Nanobody recognition of a CN hydrolase domain-containing protein

A phenylalanine in a loop near the N terminus was the most distinctive residue of the site, lying beside strands rich in valine and leucine and a short, polar turn. The target was a CN hydrolase domain-containing protein from Candidatus Marsarchaeota group 2, possibly a single domain of it, and the binder was a nanobody. All structures were computer models, and every effect on binding was predicted from them, not measured.

Target: MASIRGSMFRVAVTQMNAYSFDKHRNLRLVGRLLKASSKRSAQLVVFPELCVTGYSVLRDAVRVAESVPGPSTRFVSSLASELGLNVVIGMVEEYNGGVYDSAVLIDSSGDVTGFHST

Starting nanobody: QVQLQESGGGLVQPGGSLTLSCAASGYGYIILIMGWFRQAPGKENEGVAAIFLSNGRTTYADSVKGRFTISRDNAKDTVYLRMNSLKPEDTAIYYCASLSLNRRRLTVQNYWGQGTQVTVSS

Backbone model:
């Protein structure tokens, strides 16, 4: 269930049980939570670490990794733009031959920025 | 840790102007939102203005729309509050605040400055 925080910006911090290795199902849930947050007038929605890829062991991370931008972030970018929301999502990112537990910021125009965990 | 340092407060006559600034410093965090809150004697803390740093989108309290402008200088991690047409009811301690994302844990946390006094009086 999404919750709203902050007095000047309405921030929803979501709670989400991600399905391991089922990115399509997880993105469907992300979409539902974004729509719900928009109805509650959120301006920023923050999702948990690894919400797109689910909780996986390290050696399985390569199987679910995506470049940023990529299919998952493009889906979220479309919704963020449509709903006028800024979004932080967690996912496994492939970058320069490495695999990272990354945060991705997608602004309300649909522009994407990734931040690697180090 | 994010540290916030306000400056620019002072005494001004009704109808006057002031510009407040807030400089952010720290590491390990991405600053998502910066903004200003104020607290007048005997009143609750009130949001004044905020800016989303990735795209510059702003929001304002109804009481300050048209009079106050929040802006940013991304080169220095600094935001400004330009306050025009000041009224006695704008008298308050003004606090800079940030909503920041920890790069490793993806957790969000609020950080606050120490406050700067603005007094509007003849």

Residues were numbered sequentially along each chain, without an antibody numbering scheme. At the start, the binder's I33 and A50 lay against that phenylalanine, target F9. Binder I30 met target F115, binder F52 met target L44 and N86, and binder N55 formed a hydrogen bond with target S108. The CDR3 residues L99, L106 and V108 rested largely on small aliphatic side chains of the target.

1. F52L/L99M/L101Q left predicted affinity about the same as that of the starting design. In CDR2, the smaller L52 kept target N86 but exchanged target L44 for F9. In CDR3, M99 lay on target V11 as the leucine had, and position 101 only grazed the target before and after. Similar hydrophobic contacts seemed to have replaced the old ones, and the starting design remained the running best.

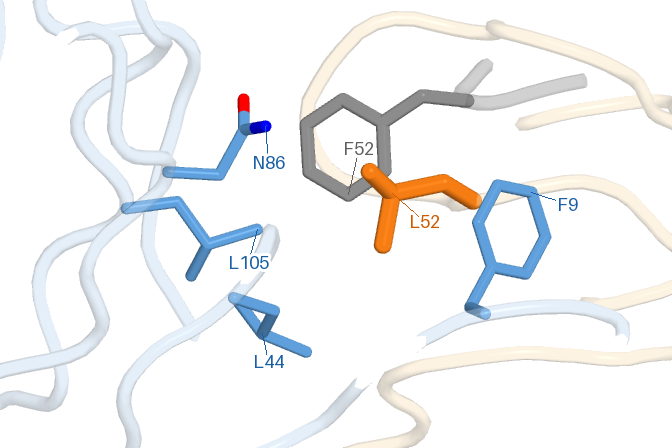
F52L near target F9, L44, N86 and L105, with the old side chain gray, the new one orange and target residues blue. Only one of the repeated predictions is pictured each time, with dashes for its possible hydrogen bonds; the text counts only contacts that most of the models share.

2. L53I/R57S/N102G was predicted to improve binding and became the running best. Neither position 53 in CDR2 nor position 102 in CDR3 held a steady target contact in either design. R57 had brushed target S108, whereas S57 brushed target F9, and binder A50 gained a contact with target M8. These small differences did not explain the gain, and no single change could be credited.

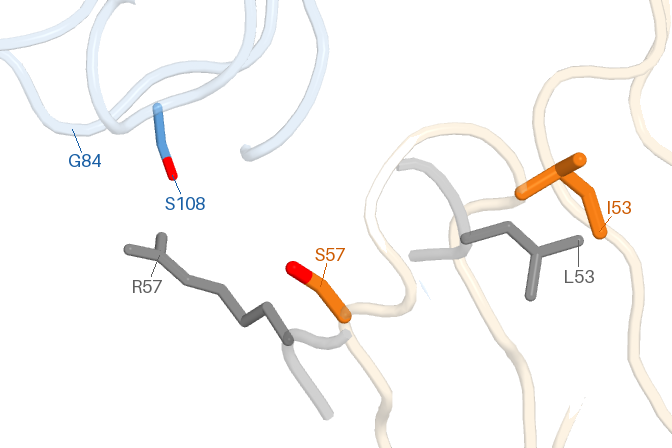
R57S and L53I, shown with target G84 and S108.

3. I30W/R105K made no appreciable difference to predicted binding and was not kept. In CDR1, I30 had rested on target F115, and the larger tryptophan also covered target A103, L105, G114 and H116. Binder K105 skimmed target E49, as the arginine had. Binder S54 gained a hydrogen bond to target T113 but left target L105, and binder L32 lost target L44 and V88. The broader coverage may have been offset by these losses.

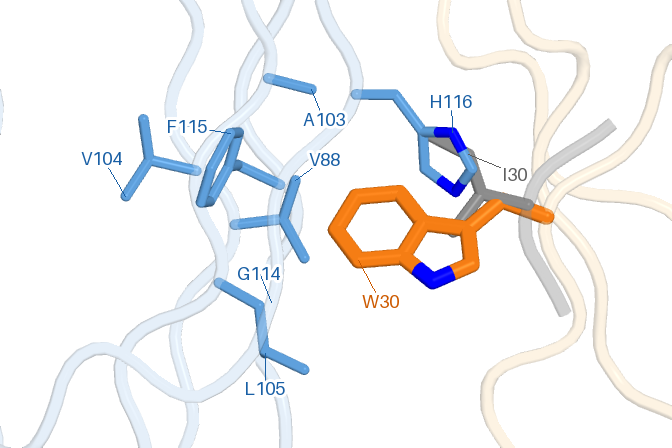
I30W among target A103, L105, G114, F115 and H116.

4. G28D/I33A/L106P was a poorer predicted binder than the running best. In CDR1, position 28 stayed clear of the target, while A33 still reached target F9. In CDR3, L106 had lain on target E49 and A103, but the proline lay on P48 and E49. Binder L32 also lost target V88, and binder T59 lost target F9. The shorter, more rigid proline was a plausible cause, although this mutant did not isolate it.

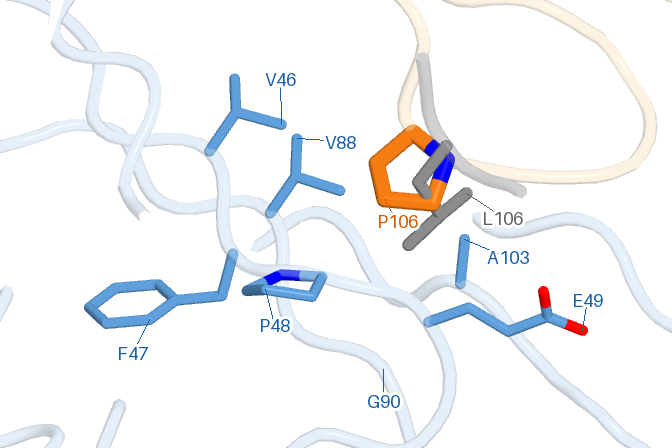
L106P beside target P48, E49 and A103.

5. I30M/V108E was predicted to weaken binding greatly, and the mutant could not be placed reliably on the target. In the running best, I30 had touched target F115, and V108 in CDR3 had sat against target V13 and V46. Methionine preserved hydrophobic character, but a glutamate between valines would have had to shed water without a compensating partner. That made V108E the likelier cause, though the changes were not separated.

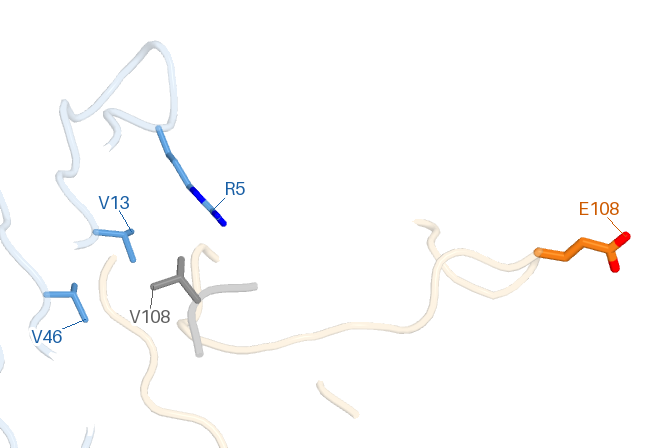
V108E laid onto the pose of the running best, with target R5, V13 and V46.

6. With I33A/L106P, predicted affinity decreased, and the models gave no dependable binding mode. The changes shortened the side chains that had met target F9 (binder I33) and target E49 and A103 (binder L106). G28D was thus not needed for a loss like that of mutant 4, but either remaining change could have been responsible.

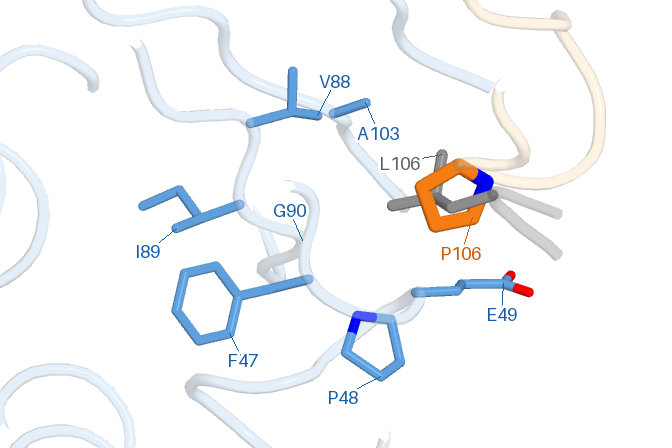
L106P near target P48, E49, V88 and A103.

7. L32I/I33A was predicted to strengthen binding and became the running best. The nanobody shifted on the target. In CDR1, L32 had touched target L44 and V88, whereas I32 touched L44, N86 and L105. A33 retained target F9, which now also met framework residue F37. Binder I30 gained target L105, and binder F52 moved from target N86 to Q43, while binder S54 and T59 lost some packing. The smaller alanine may have let F9 settle differently, but the gain belonged to the pair. Its tolerance here cast suspicion on L106P in mutants 4 and 6.

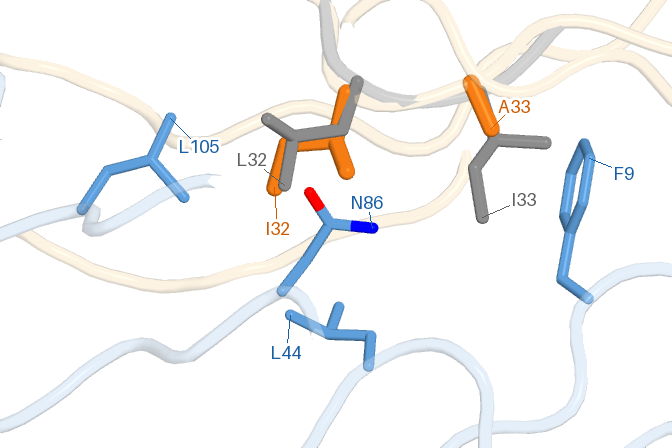
L32I and I33A with target F9, L44, N86 and L105, the earlier binder laid onto the mutant's pose.

8. I32Y sharply decreased predicted affinity and left no convincing model of the complex. I32 had fitted against target L44, N86 and L105. Since both leucine and isoleucine had been accommodated at this position, the long, rigid ring and hydroxyl of tyrosine were probably too much for a space suited to a compact aliphatic group.

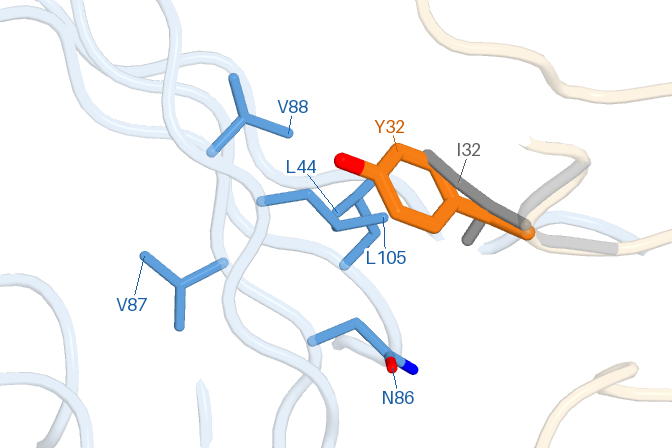
I32Y laid onto the pose of the running best, among target L44, N86, V88 and L105.

9. L106P, alone this time, was predicted to impair binding. In the running best, the leucine spanned target A103, F115 and S117, but proline reached only A103. The pose moved, and binder S54 traded its hydrogen bonds with target N86 and S108 for one with D107. Binder I30 lost target L105, while binder F52 regained target N86. Proline probably lacked the reach to cover these strands and may also have constrained CDR3.

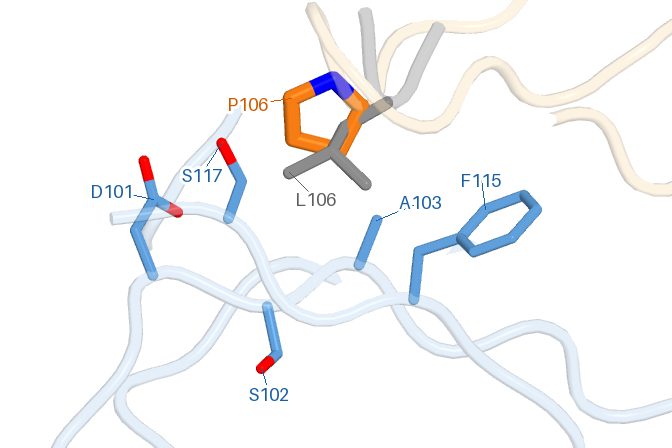
L106P facing target A103, F115 and S117.

10. F52L/S54D/L99V was a far poorer predicted binder, with no well-defined pose. F52 had lain on target F9 and Q43, and L99 on target F9, V11 and L44, so both replacements trimmed the packing around F9. S54 in CDR2 had hydrogen-bonded to target N86 and S108 while touching D107, which could have repelled an aspartate. F52L had been tolerated in mutant 1, in a different background, and the blame here could not be apportioned.

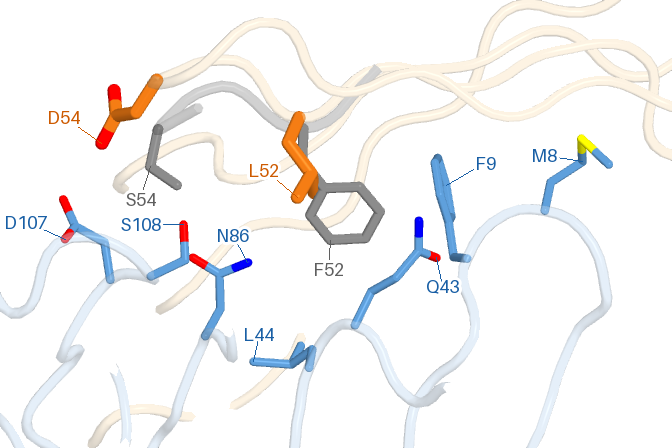
S54D and F52L laid onto the pose of the running best, with target F9, Q43, N86, D107 and S108.

11. S54G increased predicted affinity and was carried forward as the running best. The serine's hydrogen bonds to target N86 and S108 disappeared, and glycine only skirted target D107, S108 and S109. However, binder N55 gained a backbone hydrogen bond to target S108, binder I53 came against target D107, and binder I30 reached target G114. Removing the side chain apparently let CDR2 fit the turn more closely, which seemed to outweigh the lost bonds.

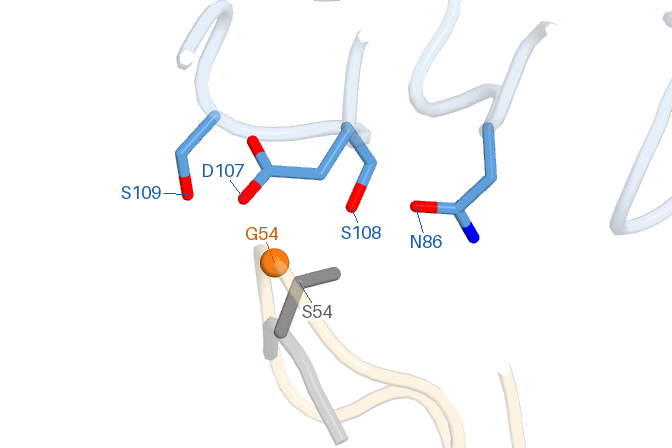
S54G beside target N86, D107, S108 and S109.

12. I31V/L106P was predicted to weaken binding. Position 31 in CDR1 had no lasting target contact with either side chain. Proline again kept target A103 while giving up F115 and S117. Binder L101 also lost target F115, and binder I30 lost target G114. The resemblance to mutant 9 suggested that the proline was responsible.

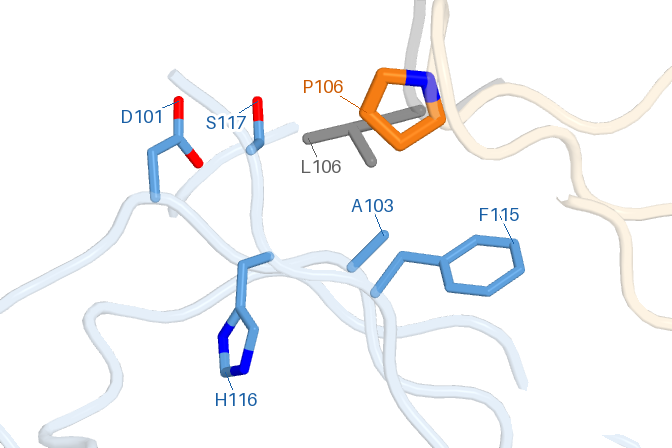
L106P with target D101, A103, F115, H116 and S117.

13. F52V/I53E was predicted to impair binding severely, and no trustworthy pose emerged. F52 had covered target F9 and Q43, and I53 had rested on target D107. Valine offered much less surface than the aromatic ring, while glutamate would have brought a negative charge close to the aspartate. Either change, or both, could have undone the fit of CDR2.

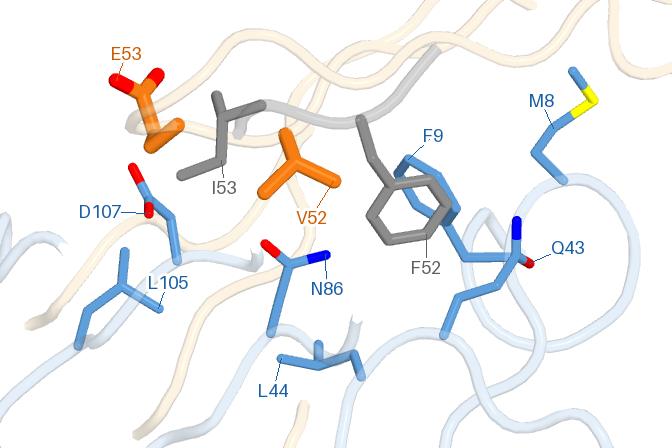
F52V and I53E, shown with target F9, Q43, L44 and D107.

14. I53M was a poorer predicted binder than the running best. Methionine did not keep the isoleucine's contact with target D107. Binder N55 lost its backbone hydrogen bond to target S108, binder F52 left target F9 for N86, and binder I30 lost target L105. New contacts of binder L106 with target D101 and S102 did not compensate. The β-branched isoleucine may have held CDR2 in shape better than a flexible chain could.

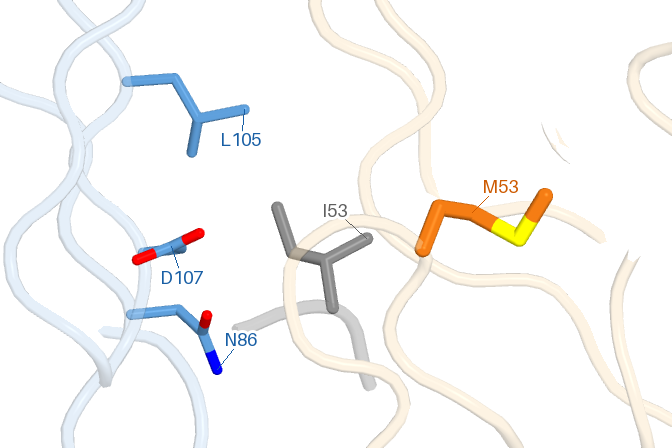
I53M near target N86, L105 and D107.

15. G28D left predicted binding essentially unchanged and was not retained. Glycine and aspartate each made only glancing contact with target F115. This CDR1 position lay at the rim of the interface, where the added charge could presumably stay in water.

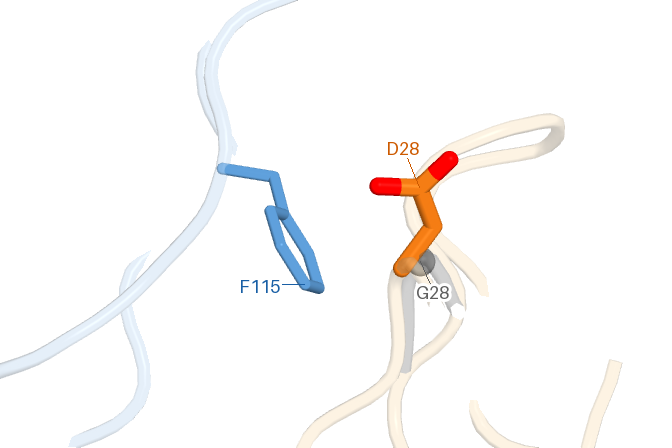
G28D next to target F115.

16. With G28D/Q109P, predicted affinity decreased steeply. D28 drifted from target F115, and position 109 in CDR3 had no steady target contact as either residue. Elsewhere, binder L101 lost target A103, binder L106 lost target F115, and binder N55 lost its packing against target S108. Because G28D alone had been neutral, the added proline was implicated, probably through distortion of the CDR3 backbone.

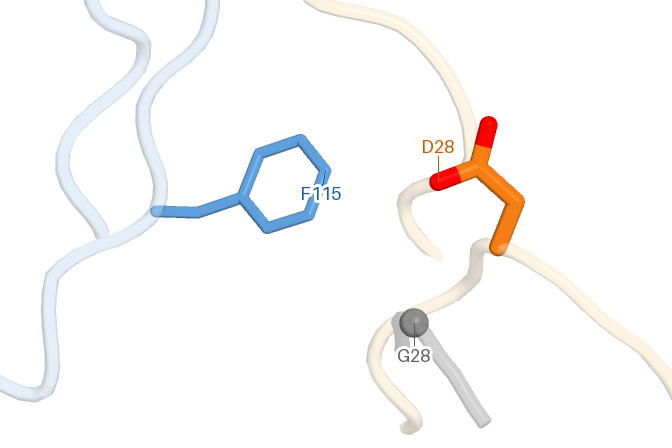
G28D, shown with target F115.

The best design overall was mutant 11, which carried L32I/I33A/L53I/S54G/R57S/N102G. It was a far better predicted binder than the starting nanobody, although its modelled interface was only moderately confident.

Final nanobody: QVQLQESGGGLVQPGGSLTLSCAASGYGYIIIAMGWFRQAPGKENEGVAAIFIGNGSTTYADSVKGRFTISRDNAKDTVYLRMNSLKPEDTAIYYCASLSLGRRRLTVQNYWGQGTQVTVSS

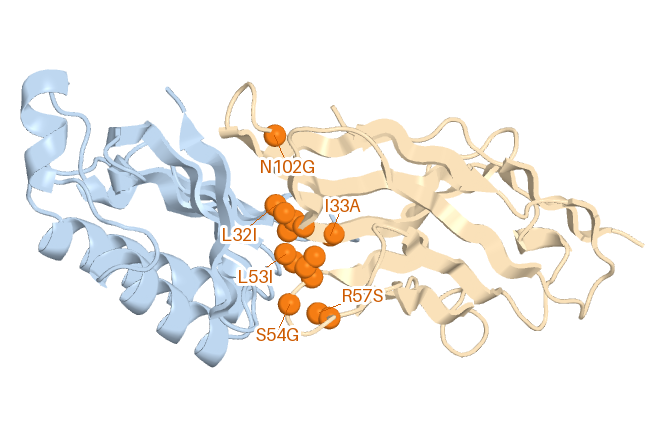
The whole final complex, with the target pale blue, the binder pale orange and the side chains that differ from the start as orange spheres.

The predictions favored a mostly hydrophobic binder surface fitted to three parts of this target. Target F9 was surrounded by small residues (binder A33, A50 and A97) and larger hydrophobic ones (binder F37, F52 and L99), while nearby target L44 and L105 suited a compact aliphatic residue such as binder I32. Target F115 and its neighbors were covered by binder I30, L101, R103 and L106, with leucine clearly preferred to proline at 106. At the target's D107–S109 turn, the models favored isoleucine at binder position 53 and glycine at 54, with binder N55 hydrogen-bonded to target S108.

The predictions disfavored tyrosine at binder position 32, methionine at 53 and proline at 106 or, by inference, 109. Acidic residues at binder positions 53, 54 and 108, and smaller side chains around target F9 at binder positions 52 and 99, also appeared risky, although they were tried only in combination with other changes.